# Side-chain swaps in a minibinder against a DUF1795 domain-containing protein

The target is a DUF1795 domain-containing protein from Bacteroidota.

Target sequence: MKNTLLLFLLSVLVSPAWSQNDSTAYLATDMRFDSLESTNRYIHPSGLSLRYPPVWTRDMRVSNNELVVYLRKNDPGDPYKFRELLTVTAETVADTNATLQQLTDLYTTMTEKTWEQYDIFFEVLAVHQLAVNGIPVVVVRARLPKLSQEKLIFIFARKQEVFTMEYTASDITFLRFTNDIWKVANSMAFLER

Starting binder sequence: MESIEEILKKRFKKIKKYLLELAEEEEEEGDLSEEEKEEIKEYKEKIKKLKSFEDAHEMKEKLTKEKKNSKLVVKLRFPLHISDELKEYILSKE

Predicted complex (target, then binder):
């Protein structure tokens, strides 16, 4: 009786939270490019610098104020026609006393409200606070079940700007590129500006 | 069966409606300066003129380039950014 109750309690304590641990494969926080010379470089006007694989295709129609990169070429024979996407955007922060968690809460709340107006549920699955090269970052895992999409979102700030780096993929291909996304994240640096 | 063009038009009407609702919510807040009231009025007129996802994308790009960060402008960027994502999703189902 005593051992049976303990095993049941351990099962209950682990099941919902730790079955989600199979989904933490997206936290490949130690992945780094072997050589930066084999990468492409993006420099935001604020001085944010990052690297990405040269096989990814940057959308050159957008200005340097934003990064839009497709992670693979369009393939007509592919049953999943949505190309995986990495974007980087920046916003100037009016309240310089806002914490990164407050900026994250604003982002998720407004994003949820906006998708709801389109009858699309935006679900936050996890929020992680960690450091990337000494930069405080909030990482949000989210999904849009109606669109069969998942997102990994990096929110960080410097001076009066908040940055959002957002990886979007189909729910089937999401884990395919997360190691490379973490290589991009771990290449981030702020040049003096 | 709706064409892609009909789906885009129908979805854009909802986006435009939501943009106007955001502006109207900000207009109803107390403690607005005269400058803030005029800014809201200007954006309401700009939103009323939007006719397509392409117009919304252009408005998003202009707001980003101008770096205006009033409370209303920050709120408008969410549906404008998301409209690009929704357009791409609709087109990917073609």

All structures and effects on binding described here are computational predictions, and none has been measured.

## Trial 1: p.Arg11Ala

In the binder's first helix, Arg11 hydrogen-bonds to the backbone of target Tyr118 but lies near target Lys146. Swapping it for alanine has a positive predicted effect, making this variant the incumbent, the design on which further swaps build. Ala11 only grazes Tyr118, so relief of repulsion between positive charges may outweigh the lost bond.

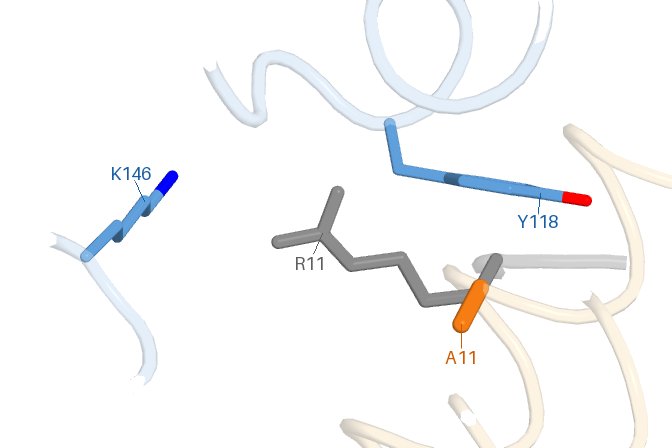
p.Arg11Ala beside target Tyr118 and Lys146, with the old side chain gray, the new one orange and target residues blue. These views use one predicted model apiece and draw its polar contacts as dashes; some don't hold up in repeat predictions, and the text doesn't count them.

## Trial 2: p.Ile15Trp

One turn along, binder Ile15 rests against target Tyr118. With tryptophan here, the design underperforms the incumbent badly in silico. Trp15 hardly meets Tyr118, suggesting that its bulky rings cannot settle where isoleucine fits.

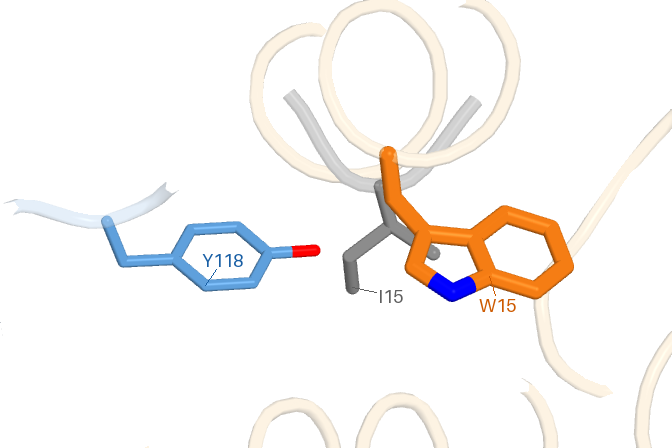
p.Ile15Trp beside target Tyr118.

## Trial 3: p.Lys14Phe and p.Asn69His

Binder Lys14 lies against target Tyr118, and the binder's loop residue Asn69 against target Thr92. The predicted effect of replacing both is strongly negative. Both contacts persist, and His69 adds a hydrogen bond to the Thr92 backbone, so the contacts leave the decline unexplained.

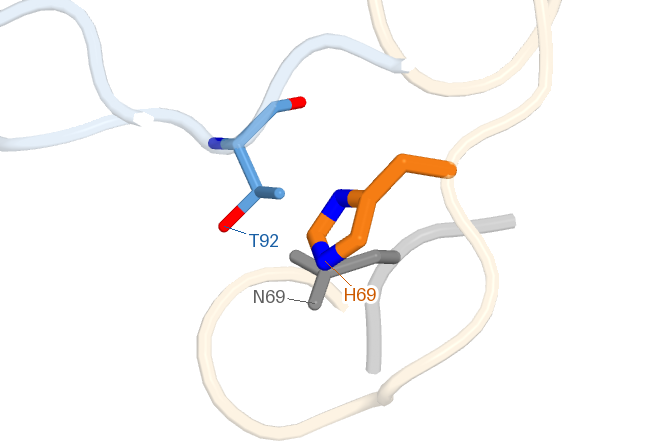
p.Asn69His beside target Thr92.

## Trial 4: p.Lys14Phe and p.His81Phe

Phenylalanine replaces both Lys14, which touches target Tyr118, and the fourth helix's His81, which touches target Thr89. This pair greatly underperforms in silico. The binder cannot be placed reliably; losing two polar side chains may matter, but their effects are inseparable.

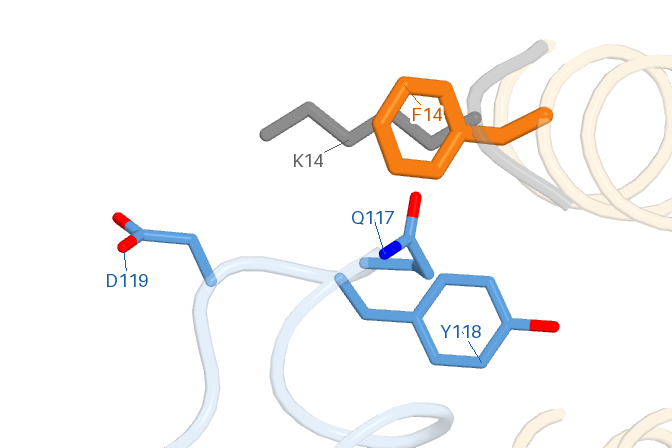
p.Lys14Phe with target Gln117, Tyr118 and Asp119.

## Trial 5: p.Tyr18Phe and p.Phe78Gly

Binder Tyr18, in the first helix, contacts target Thr114 and Gln117, while Phe78, in the fourth, covers target Tyr107 and Met110. Together the swaps have a large negative predicted effect. Phe18 additionally reaches target Met110 and Lys113, but Gly78 makes no lasting contact. Glycine is the likelier cause, since it removes hydrophobic surface and tends to loosen helices.

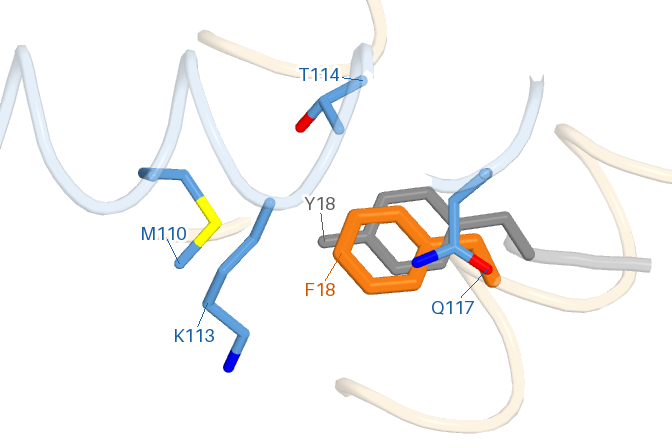
p.Tyr18Phe among target Met110, Lys113, Thr114 and Gln117.

## Trial 6: p.Lys67Leu

Lys67 sits in a binder loop without a consistent target partner. The leucine variant underperforms in silico. Leu67 finds no partner either, so contacts offer no explanation, although an exposed hydrophobic group might suit the loop poorly.

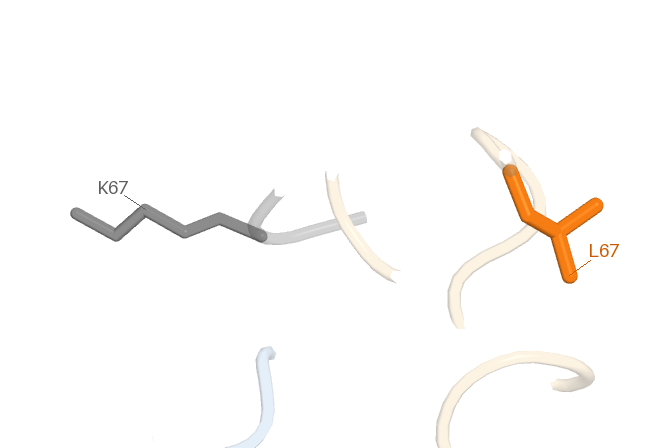
p.Lys67Leu, with the old binder laid onto the new pose and no target residue near enough to draw.

## Trial 7: p.His57Arg and p.His81Arg

His57, in the binder's third helix, has no stable target contact, whereas His81 leans on target Thr89. With arginine at both, the design outperforms the incumbent in silico and replaces it. Arg57 remains unengaged, Arg81 just brushes target Tyr107, and binder Glu61 no longer lies near target Glu66. A better charge match to this acidic region is a plausible reason.

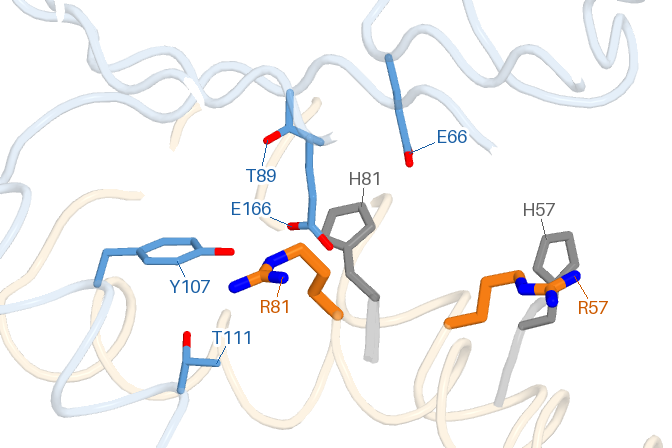
p.His81Arg and p.His57Arg with target Glu66, Thr89, Tyr107 and Glu166.

## Trial 8: p.Asn69Lys and p.Arg77Ile

Binder Asn69 touches target Thr92 and hydrogen-bonds to the backbone of target Val93; Arg77, in the fourth helix, lies along target Glu91. The predicted effect of the swaps is negative. Lys69 meets Glu91 and Thr92 without the backbone bond, and Ile77 still touches Glu91. The cost may come from that missing bond or from placing a hydrocarbon beside a carboxylate.

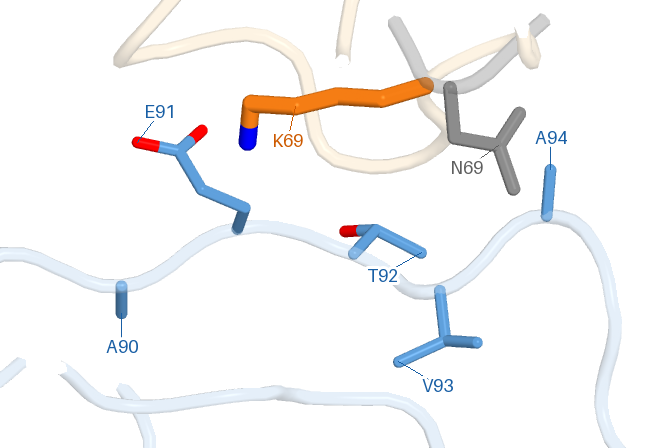
p.Asn69Lys beside the target stretch from Ala90 to Ala94.

## Trial 9: p.Arg57His, p.Pro79Ala and p.Arg81His

Both histidines return, and alanine replaces binder Pro79, which skims target Thr114. Beforehand, Arg57 has no regular partner and Arg81 grazes target Tyr107. In silico, the combination underperforms. Ala79 still skims Thr114, His57 brushes target Val62, and His81 hydrogen-bonds to target Glu66 and Glu166. However, binder Glu61 again approaches Glu66, binder Asn69 loses its backbone bond, and binder Leu22 and Lys75 leave target Met110, which may outweigh the gains.

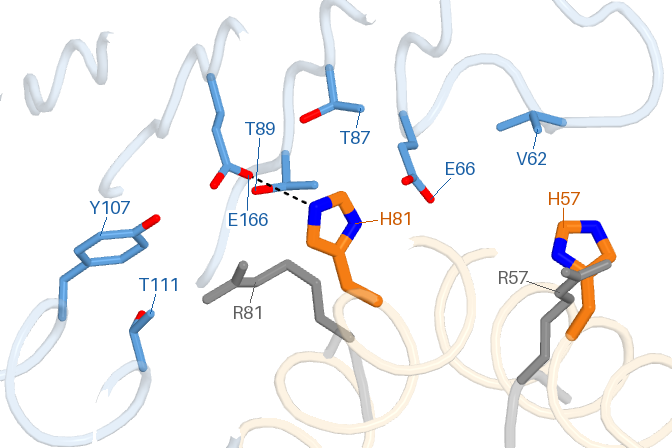
p.Arg81His and p.Arg57His with target Val62, Glu66, Thr87, Tyr107 and Glu166.

## Trial 10: p.Ile82Ala, p.Glu85Leu and p.Tyr89Phe

Along the binder's fourth helix, Ile82 nestles against target Thr111, Thr114 and Trp115. Binder Glu85 touches Trp115 and forms a salt bridge with target Lys151, while binder Tyr89 meets target Leu147. The predicted effect of all three swaps is sharply negative. Ala82 and Leu85 keep only Trp115, and Phe89 keeps Leu147. Reduced packing at position 82 is a plausible cause, though it is not tested alone.

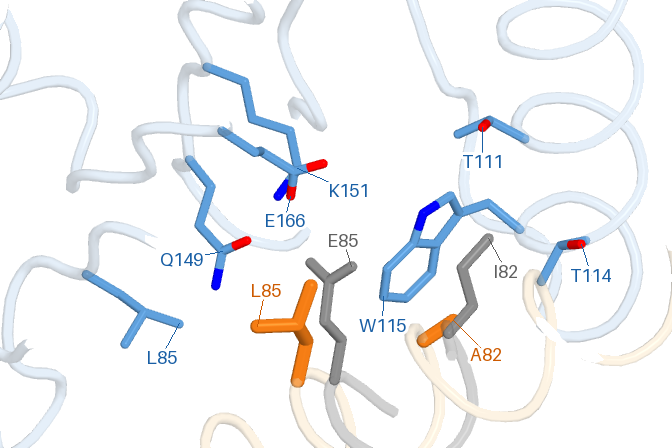
p.Glu85Leu and p.Ile82Ala with target Thr111, Thr114, Trp115 and Lys151.

## Trial 11: p.Ile15Leu, p.Tyr18Phe and p.Lys60Tyr

Binder Ile15 contacts target Tyr118, partly through a backbone hydrogen bond. Binder Tyr18 spans target Lys113, Thr114 and Gln117, and the third helix's Lys60 pairs with target Glu66. The variant outperforms in silico and becomes the incumbent.

Leu15 scarcely reaches Tyr118, Phe18 retains its predecessor's partners, and Tyr60 hydrogen-bonds to target Glu91. Elsewhere, binder Ala11 settles against Tyr118, and salt bridges link binder Lys14 to target Asp119 and binder Arg57 to Glu66. The benefit may arise from this broader rearrangement.

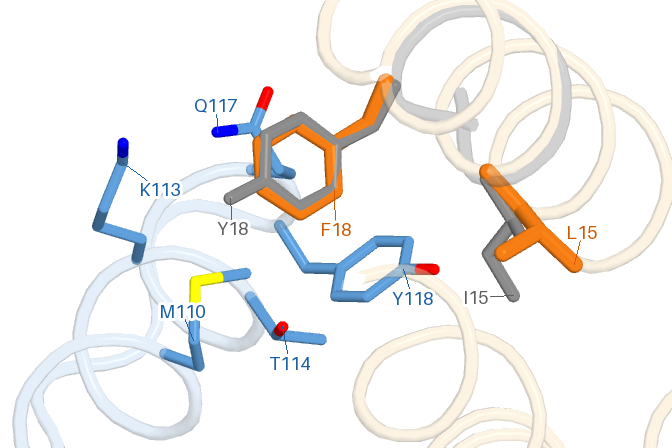
p.Tyr18Phe and p.Ile15Leu with target Met110, Lys113, Thr114, Gln117 and Tyr118.

## Trial 12: p.Phe18Tyr

This swap restores the hydroxyl to binder Phe18, which lies across target Lys113, Thr114 and Gln117. The predicted effect is about neutral, and the incumbent stays. Tyr18 has the same partners, suggesting that the ring does the packing and that the previous gain owes more to position 15, position 60 or both.

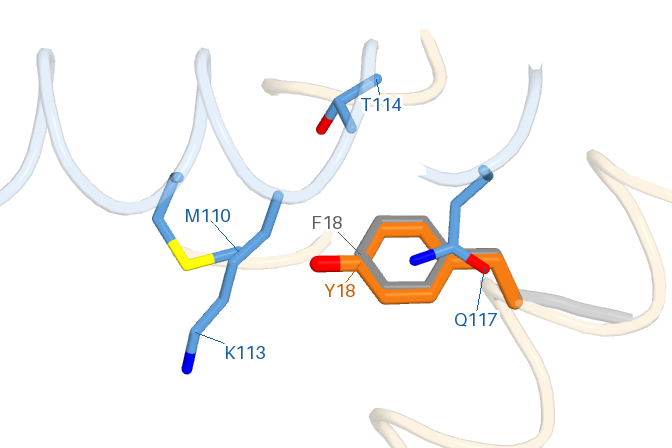
p.Phe18Tyr against target Met110, Lys113, Thr114 and Gln117.

## Trial 13: p.Lys14Trp, p.Asn69Val and p.Ile82Asn

Binder Lys14 engages target Tyr118 and Asp119, binder Asn69 follows target Thr92 to Ala94, and binder Ile82 sits on target Thr111, Thr114 and Trp115. The triple swap underperforms severely in silico. No dependable binding arrangement emerges, perhaps because a salt bridge, a hydrogen bond and hydrophobic packing are disturbed at once.

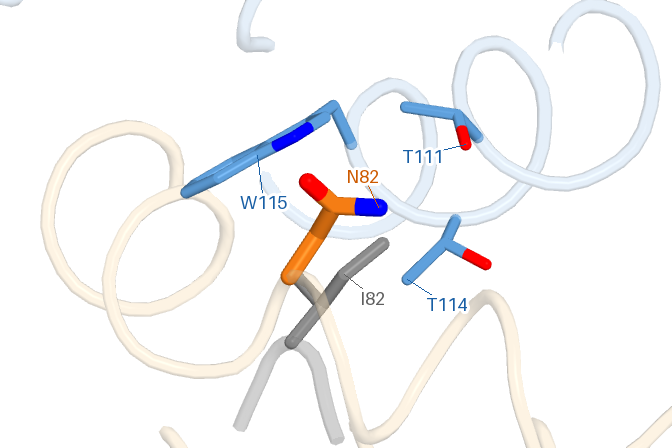
p.Ile82Asn, with the variant laid onto the earlier design's pose, beside target Thr111, Thr114 and Trp115.

## Trial 14: p.Val74Ile and p.Arg77Glu

In the binder's fourth helix, Val74 touches target Ala94, while Arg77 contacts target Glu91 and hydrogen-bonds to the target's Thr92 backbone. Here the predicted effect is strongly negative. Ile74 shifts to Glu91, and Glu77 bonds to target Thr89 but brings its negative charge beside Glu91. Binder Tyr60 and Asn69 lose their hydrogen bonds, consistent with repulsion unsettling this patch.

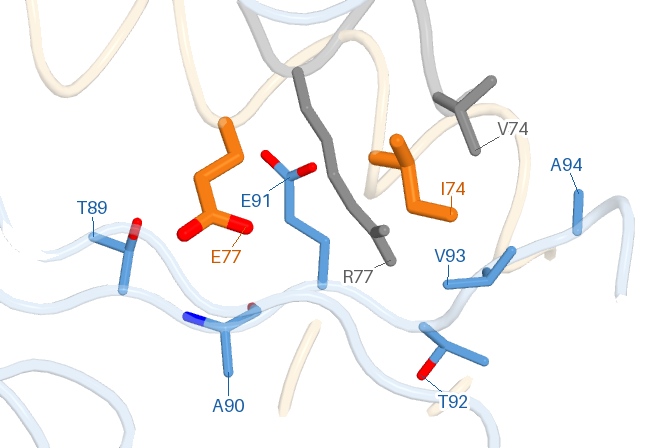
p.Arg77Glu and p.Val74Ile along target Thr89 to Ala94.

## Trial 15: p.Lys14Leu, p.Phe78Arg and p.Leu86Gln

Binder Lys14 meets target Tyr118 and Asp119, binder Phe78 covers target Leu106, Tyr107 and Met110, and binder Leu86 abuts target Trp115 and Tyr118. With all three replaced, the design underperforms by a wide margin in silico. Its placement is uncertain. Polar side chains probably suit these hydrophobic patches poorly, and leucine cannot preserve the salt bridge.

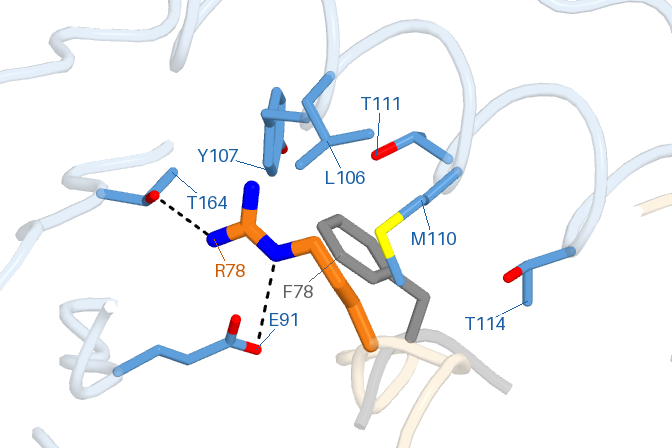
p.Phe78Arg with target Glu91, Leu106, Tyr107 and Met110.

## Trial 16: p.Asn69Lys and p.Phe78Ile

Binder Asn69 bonds to the target's Val93 backbone, and binder Phe78 rests on target Leu106, Tyr107 and Met110. Swapping both has a negative predicted effect. Lys69 touches only target Thr92, Ile78 misses Leu106, and binder Tyr60 and Arg77 lose hydrogen bonds. A new salt bridge from Arg77 to target Glu91 apparently fails to compensate.

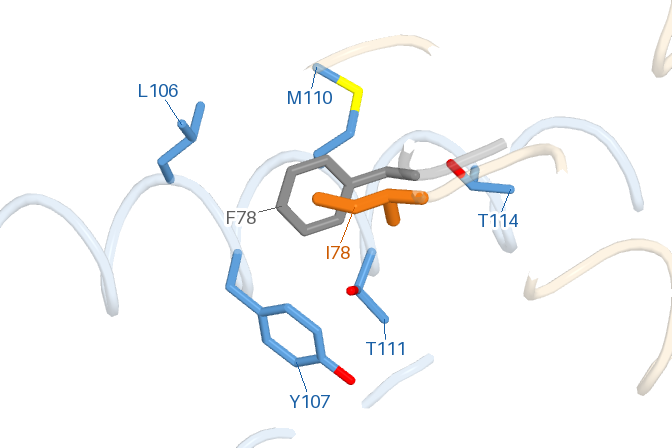
p.Phe78Ile among target Leu106, Tyr107, Met110, Thr111 and Thr114.

## Trial 17: p.Lys67Gln and p.Glu85Ala

Binder Lys67 grazes target Thr92. Binder Glu85 touches target Trp115 and pairs with target Lys151, but also lies near target Glu166. The variant roughly matches the incumbent in silico and is not kept. Gln67 brushes Thr92 and target Glu161, while Ala85 retains Trp115. Losing an attraction and a repulsion together may leave little net change.

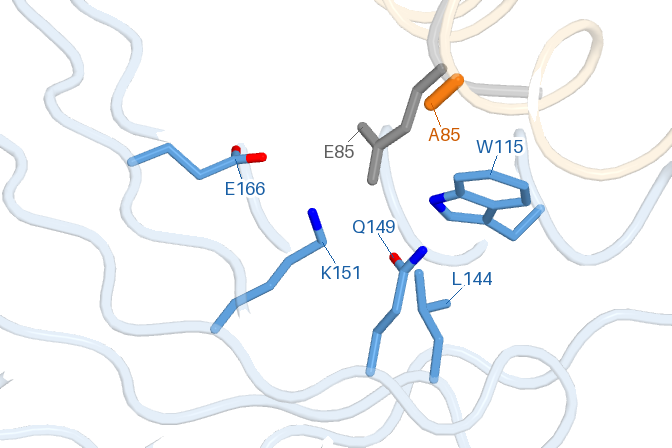
p.Glu85Ala with target Trp115, Leu144, Gln149, Lys151 and Glu166.

## The resulting design and what the predictions favor

The best design is the incumbent from trial 11, which far outperforms the starting binder in silico. It carries p.Arg11Ala, p.Ile15Leu, p.Tyr18Phe, p.His57Arg, p.Lys60Tyr and p.His81Arg.

Final binder sequence: MESIEEILKKAFKKLKKFLLELAEEEEEEGDLSEEEKEEIKEYKEKIKKLKSFEDAREMYEKLTKEKKNSKLVVKLRFPLRISDELKEYILSKE

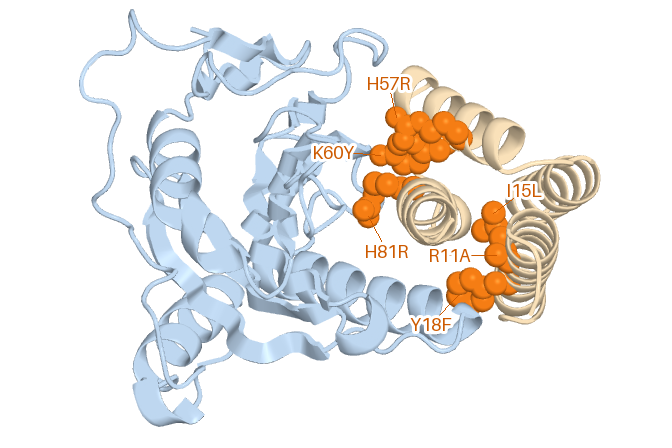
The whole final complex, with the target pale blue, the binder pale orange and side chains that differ from the start as orange spheres.

The predictions favor a hydrophobic face against the target's helical stretch from Leu106 to Tyr118. On the binder, this means phenylalanine at 78, substantial aliphatic residues at 82 and 86, phenylalanine or tyrosine at 18, a moderate aliphatic residue at 15 and a small, neutral one at 11.

Around that face, they favor complementary polar groups: binder Lys14, Arg57 and Arg81 opposite target Asp119, Glu66 and Glu91, respectively, binder Tyr60 bonding to Glu91, and binder Asn69 and Arg77 bonding to the target backbone. The salt bridge from binder Glu85 appears dispensable.

Single swaps argue against arginine at binder position 11, tryptophan at 15 and leucine at 67. Combined swaps suggest, less directly, avoiding hydrophobic residues at 14, replacement of Asn69, negative charge at 77, and smaller or polar side chains at 78 and 82.